Substitutions in a nanobody against an Fe-S oxidoreductase

The target was an Fe-S oxidoreductase from Microbacteriaceae, possibly a single domain of it: MQLGTRWAAGAEPPARLTPEFIAQLRAVEADLPPDEEGIAQWTLTWLDGRPVAELDTGVIVTLDHTGGVVVRHDDEDEFG

The starting nanobody, numbered sequentially rather than by an antibody scheme, was: QVQLQESGGGLVQPGGSLRLSCAASGFLSRNTVLNWVRQAPGEGREWVSSILAGSGRTYYADSVKGRFTIARDNVKNTLYLLMDSLKSDDTAVYYCARKVVRATGGATSETSWGQGTQVTVSS

Modelled complex:
């Protein structure tokens, strides 16, 4: 089990993330309602060397088999 | 319906420059990422650069940083890639892509791709 890193949406993400990955995090944050900015938390974990960033809203940013950045949604019942 | 059309590719010598254009129809929301992605023969697609429609922040792959510039003309709804100091390794089909991402459930993220424009760097 790897320890996760948490930070608020909009804050500087952890080092070691690629610019492509960071661009996707920022785009997700741009879709947040104003009352969620700065409150929603990213949690970064590492799975077999691949970053997995999950936002409290249930969106996940990670890599596919080719190393491309993908955005997935775990569950539709996590909206307000 | 979003449609993307690239242009500006061609044959150039090493050290040369090109400007690629991508005409984008349709509305661009603040949660949109506009991207350049390239594919060399026999290889997978390689991300090159992104610009965020909301903030205008730009991001570059290490392989092109300092040589390529992504830019957007909001009036013309056109995405550009200014490529300087071209090398043979930059030979590829270049695609623009529009990715709309969602922060919450109820909708999925969408990606739209253009048809591609060929860039060949050869002496």
């Amino acid at each position: 089990m790897q320890l996760g890193t948490r930070w608020a949406a909009g804050a500087e993400p952890p080092a070691r993330l690629t610019p492509e990955f960071i661009a996707q995090l920022r785009a997700v944050e741009a879709d947040l309602p104003p009352d969620e900015e700065g409150i929603a938390q990213w949690t970064l974990t590492w799975l077999d060397g691949r970053p997995v960033a999950e936002l409290d809203t249930g969106v996940i940013v990670t890599l596919d088999h080719t190393g491309g950045v993908v955005v997935r949604h775990d569950d539709e019942d996590e909206f307000g | 319906q979003v449609q993307l059309q690239e242009s500006g590719g061609g044959l150039v010598q090493p050290g040369g420059s090109l400007r690629l254009s991508c005409a984008a129809s349709g509305f661009l929301s603040r949660n949109t990422v506009l991207n350049w992605v390239r594919q060399a023969p026999g290889e997978g697609r390689e991300w090159v650069s992104s610009i965020l429609a909301g903030s205008g922040r730009t991001y570059y792959a290490d392989s092109v940083k300092g040589r390529f510039t992504i830019a957007r003309d909001n009036v013309k709804n056109t995405l550009y890639l200014l490529m300087d100091s071209l090398k043979s390794d930059d030979t590829a089909v270049y695609y623009c892509a529009r990715k709309v991402v969602r922060a919450t459930g109820g909708a999925t993220s969408e990606t739209s791709w253009g048809q591609g424009t060929q860039v060949t760097v050869s002496s």

All structures and binding outcomes here were computed, not measured.

1. With R30Q and Y59V, binding was predicted to be severely compromised, so the starting nanobody remained the parent sequence. The binder's R30 had hydrogen-bonded to the backbone of target A30, and Y59 had covered target P19, I22 and A23. Valine may be too short to span that helical patch, but no reliable complex emerged to show which substitution mattered.

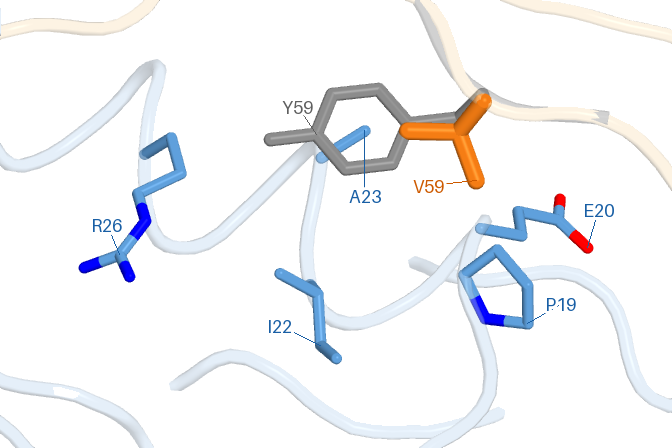
Y59V overlaid on the parent's pose near target P19, I22 and A23, with the old side chain gray, the new one orange and target residues blue. Only one of the repeated predictions is pictured each time, with dashes for its possible hydrogen bonds; the text follows the consensus of the predictions, so the two can differ.

2. In the N31G and R57E variant, the predicted interaction was strengthened, and both substitutions were carried forward. Glycine gave up a hydrogen bond to target D31, while glutamate removed a positive charge beside target R26. E57 made no lasting contact, so relief of repulsion is a plausible explanation, though neither change was tested alone.

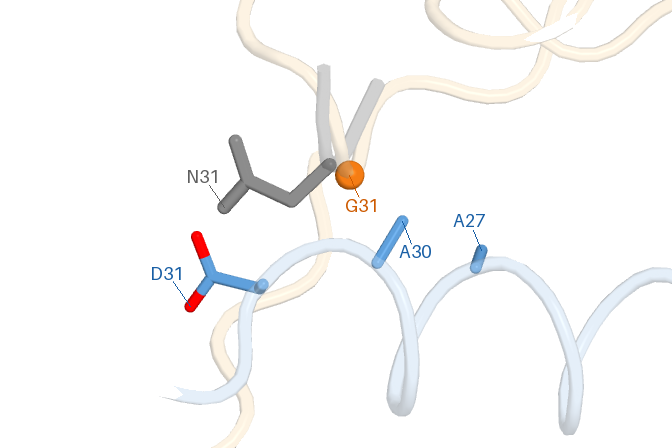
N31G beside target A27, A30 and D31.

3. Once Y59F, V101I and A107L were introduced, the modelled binder was neither appreciably tighter nor weaker, and the parent stayed. F59 reached target I22, I101 reached target A27, and L107 only grazed target H73. Elsewhere, E57 formed a salt bridge with target R26, but A103 lost its backbone hydrogen bond to target T57, perhaps offsetting the gains.

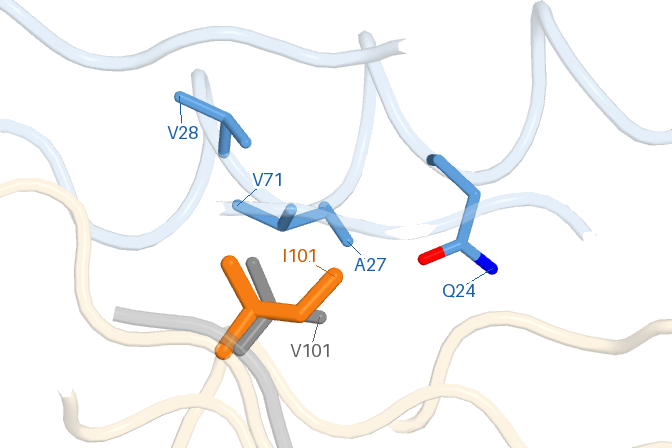
V101I among target A27, V28 and V71.

4. With G105Q, G106H and T108W in the sequence, predicted affinity was essentially unchanged, and none was kept. The larger CDR3 side chains merely brushed target H73, D75 and V71, respectively. Bulk generally helps when it buries surface, and these residues apparently found little to bury.

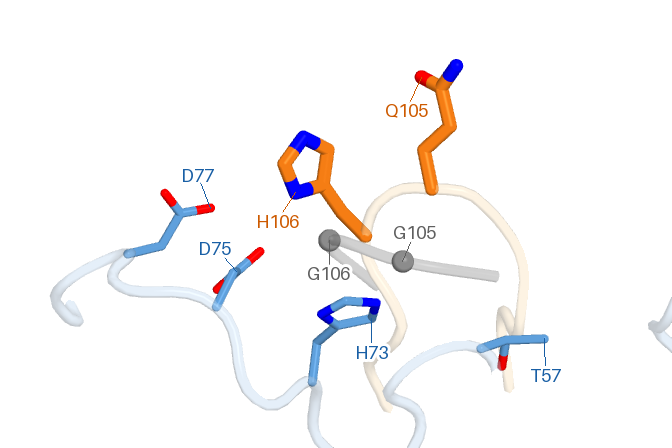
G105Q and G106H near target T57, H73 and D75.

5. Relative to the parent sequence, L28T, V101A and G105A strengthened the predicted association, and all three were adopted. A101 sat against target A27 and V28, where valine had met V28 and V71. A105 gained a backbone-to-backbone hydrogen bond with target T57, possibly because alanine restrains a loop more than glycine does. Position 28 of the binder stayed off the interface.

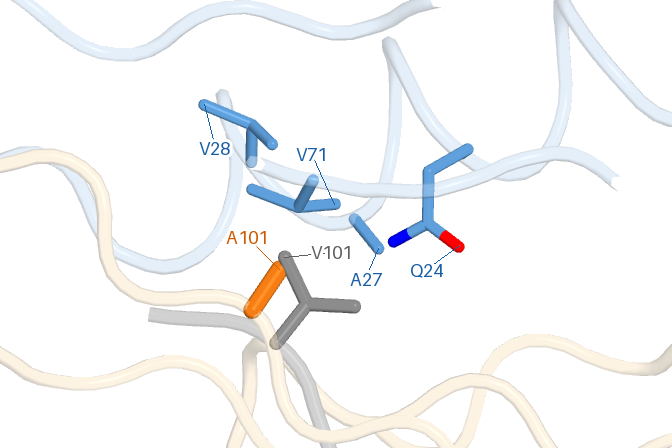
V101A facing target A27, V28 and V71.

6. The K99Q, A101V and A105G variant was predicted to associate less readily than the parent and was dropped. Q99 hydrogen-bonded to target Q24 instead of the V69 backbone, and V101 regained target V71. G105 lost the bond to target T57, and T104 lost its backbone bond to target H73. Undoing the two recent alanines may have loosened the seating of CDR3.

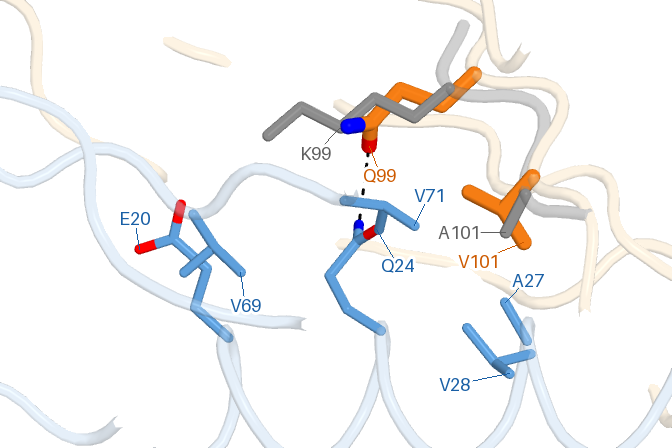
A101V and K99Q near target Q24, V28, V69 and V71.

7. Making L52Y, Y59L and T108R greatly compromised predicted binding, and the parent was retained. L52 had rested on target A23, R26 and A27, with Y59 on the neighboring helical surface, while T108 was peripheral. Disturbing both CDR2 contacts was a likely cause, although the variant could not be placed on the target with confidence.

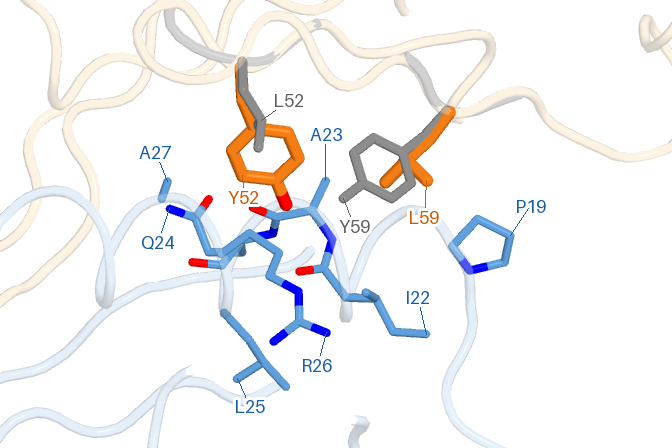
L52Y and Y59L overlaid on the parent's pose along target P19, I22, A23, R26 and A27.

8. In the K99Q and A107L variant, the modelled interaction was roughly preserved, and the parent stayed. Glutamine made the same hydrogen bond to the backbone of target V69 that lysine had, suggesting that this contact needed a donor more than a charge. Leucine, like alanine, only skimmed target H73.

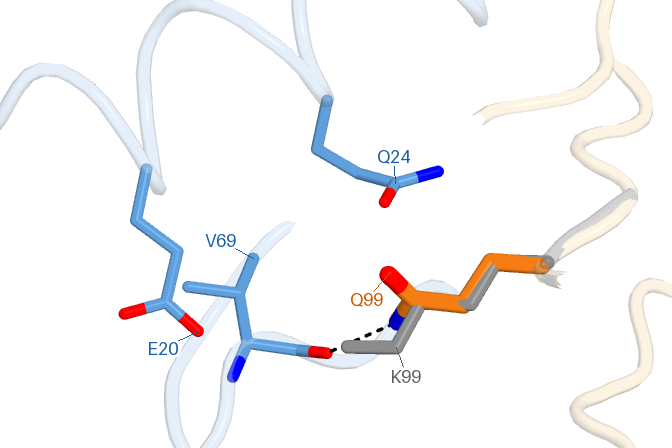
K99Q beside target E20, Q24 and V69.

9. Once S50V, A103W and T104N were introduced, the nanobody became a weaker binder in the prediction, and they were discarded. Positions 50 and 104 kept their contacts. W103 retained the backbone bonds to target D31 and T57 and reached target P33 and E36, but left V28. Alanine's close fit may have been worth more than tryptophan's reach.

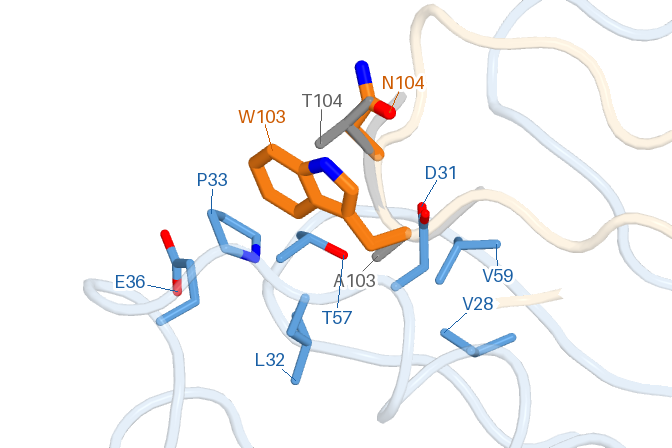
A103W and T104N among target V28, D31, L32, P33, E36 and T57.

10. With R30K, S50G and K99Q in the sequence, predicted affinity was higher, and this variant became the parent. Q99 kept the bond to target V69 while also lying against target Q24 and hydrogen-bonding to it, a bridging role that suits an amide. K30 lost arginine's bond to target A30, and G50 had no stable contact. Since K99Q had brought no gain in earlier combinations, its companions probably mattered.

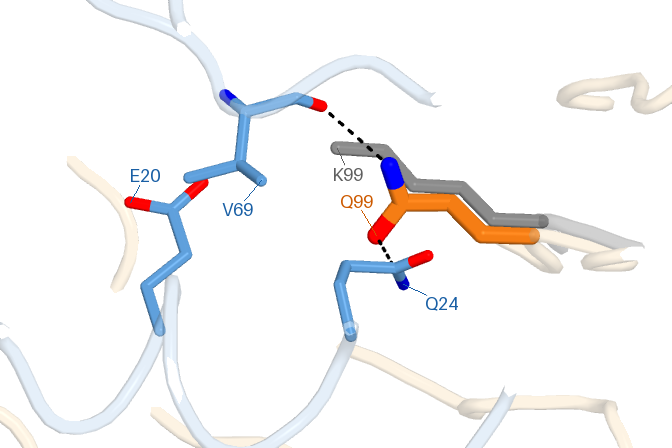
K99Q with target E20, Q24 and V69.

11. Relative to the parent sequence, L52F, R102H and A103L sharply weakened the predicted association and were rejected. No dependable bound structure was obtained. R102 had formed a salt bridge with target D31, which a shorter, mostly neutral histidine would struggle to replace. The larger residues at 52 and 103 may also have crowded the target helix.

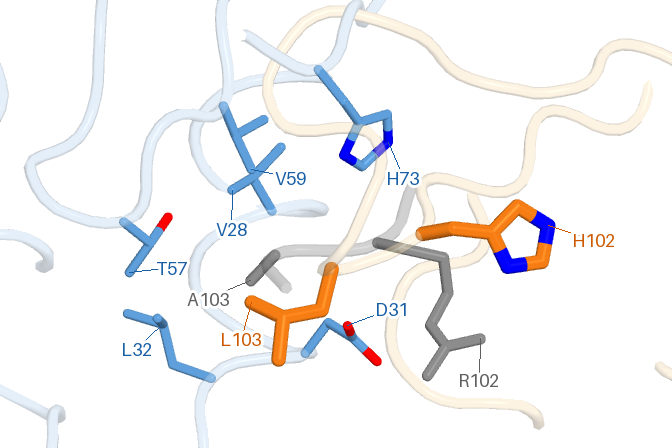
A103L and R102H overlaid on the parent's pose near target V28, D31 and L32.

12. The G31D, L52I and A101M variant was expected to associate far less readily and was set aside. The binder's new aspartate lay against the target's own D31, pairing negative charges. I52 added target A23, but M101 left target A27 and V28 for V71 and H73. The binder shifted and lost the R102 salt bridge, plausibly through repulsion and crowding together.

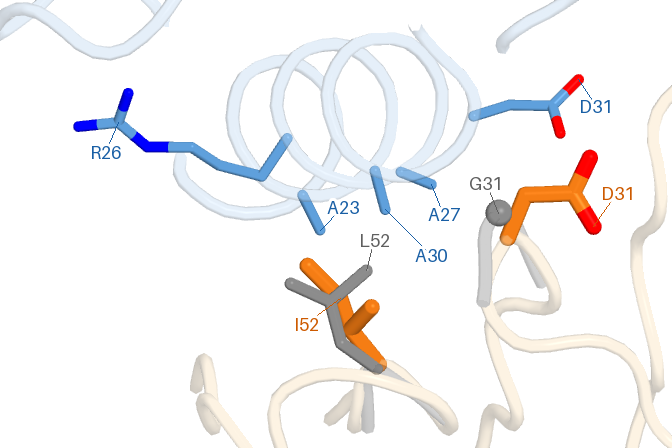
L52I and G31D along target A23, R26, A27 and D31.

13. With L52Y, R102K and A107V, binding was predicted to suffer badly, leaving the parent in place. Tyrosine may have been too bulky for leucine's seat on target R26 and A27. Lysine kept the charge that had paired with target D31, but not arginine's geometry, and A107 had bonded to target H73 through its backbone. Without a credible complex, the cause stayed uncertain.

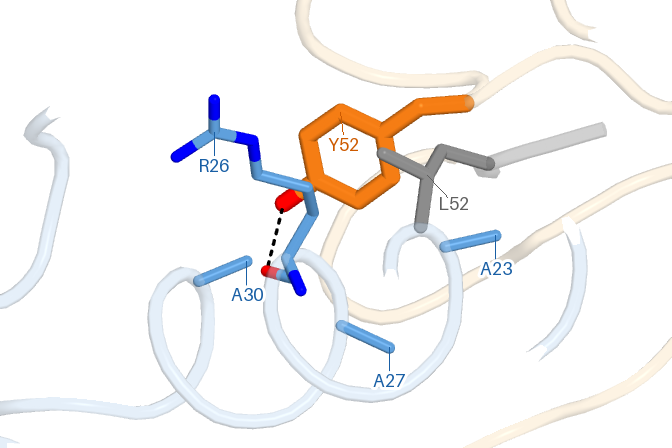
L52Y near target A23, R26 and A27.

14. In the T104L, A105P and G106S variant, the predicted interaction was about the same, so none was adopted. L104 leaned on target T57 but lost the backbone bond to target H73. P105 touched both and supplied its own backbone bond to H73, which may have compensated. S106 remained unengaged.

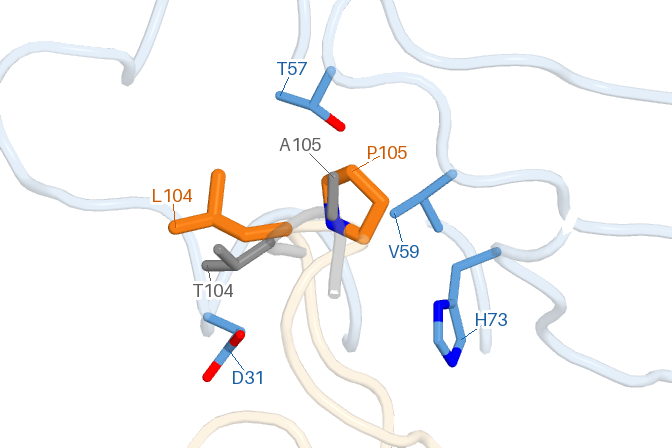
A105P and T104L beside target T57 and H73.

15. Once A101I and A103H were introduced, the modelled binder became much weaker, and the parent was kept. I101 traded target A27 for V71. H103 lost target V28 and the backbone bonds to target D31 and T57, and the intervening R102 lost its salt bridge. The added bulk seemed to pry this stretch of CDR3 out of position.

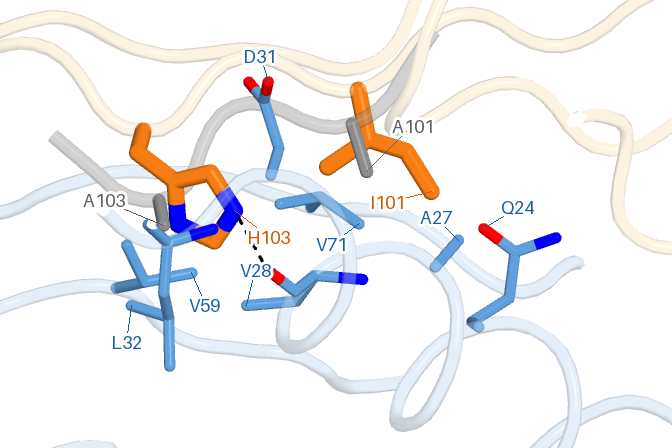
A103H and A101I among target A27, V28, D31, L32 and V71.

16. With A103D and S109I in the sequence, computed affinity was far lower, with no trustworthy binding mode, and neither was kept. Aspartate would put a negative charge beside the target's acidic D31 and nonpolar V28 and L32. Isoleucine would remove the hydroxyl through which S109 had bonded to target H73. Either could have been responsible.

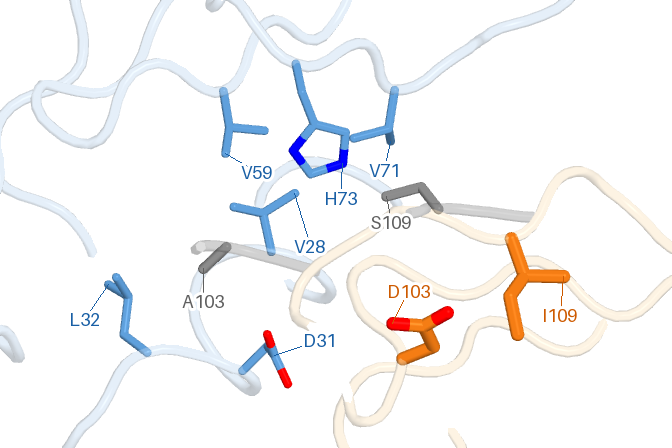
A103D and S109I overlaid on the parent's pose near target V28, D31, V71 and H73.

17. Relative to the parent sequence, L52I and R102Y greatly weakened the predicted association and were dropped. I52 kept leucine's contacts and added target A23, whereas Y102 scarcely reached target D31. Q99 also let go of target Q24, and A103 of target V28. Loss of the salt bridge seemed the likelier trigger, though it was not isolated.

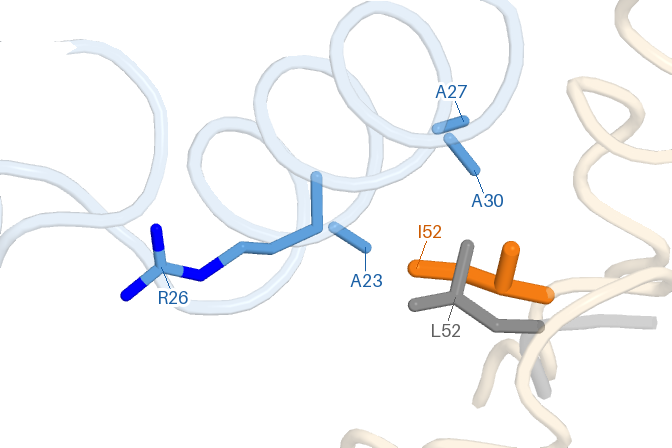
L52I against target A23, R26 and A27.

18. The G31Y, Y59E and R102N variant was predicted to associate much less readily, and the parent stood. No convincing complex formed. Glutamate would bring charge to the nonpolar patch of target P19, I22 and A23, asparagine could not make the salt bridge to target D31, and tyrosine might not fit where glycine had skirted the helix.

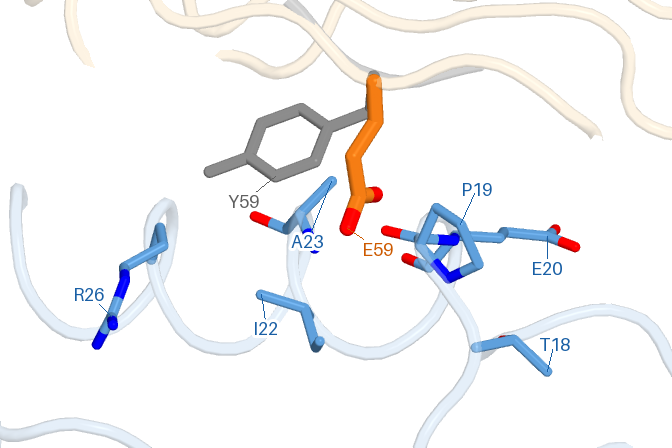
Y59E overlaid on the parent's pose beside target P19, E20, I22 and A23.

The best design overall was variant 10, carrying L28T, R30K, N31G, S50G, R57E, K99Q, V101A and G105A. It was predicted to bind far better than the starting nanobody, with moderate confidence in the modelled interface.

Its sequence was: QVQLQESGGGLVQPGGSLRLSCAASGFTSKGTVLNWVRQAPGEGREWVSGILAGSGETYYADSVKGRFTIARDNVKNTLYLLMDSLKSDDTAVYYCARQVARATAGATSETSWGQGTQVTVSS

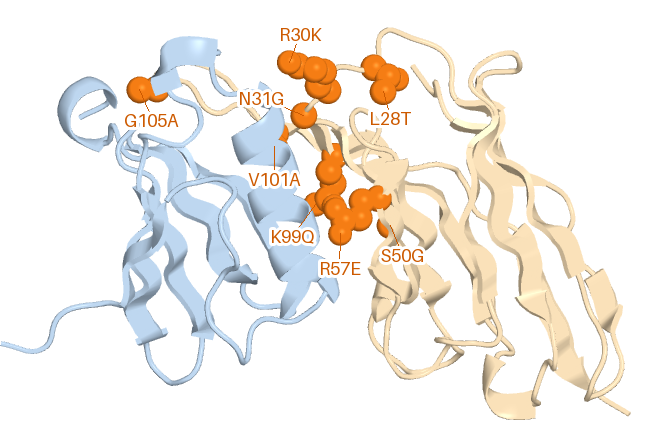
The whole final complex, with the target pale blue, the binder pale orange and side chains that differ from the start as orange spheres.

For this target, the predictions favored nonpolar cover along the helix from P19 to D31: binder W47 on target P19 and E20, an aromatic ring at 59 on P19, I22 and A23, V33 on A23, and leucine at 52 on R26 and A27. In CDR3 they favored glutamine at 99 to link target Q24 and V69, and small alanines at 101 and 103 flanking an arginine paired with target D31. Binder S109 and the backbone at 104 and 107 held target H73, while side chains from 104 to 108 tolerated several replacements.

Because substitutions always came in groups, the warnings are inferences. The predictions disfavored like charges beside target R26 or D31, bulk or charge at binder position 103, loss of the ring at 59, and every tested replacement of L52 or R102.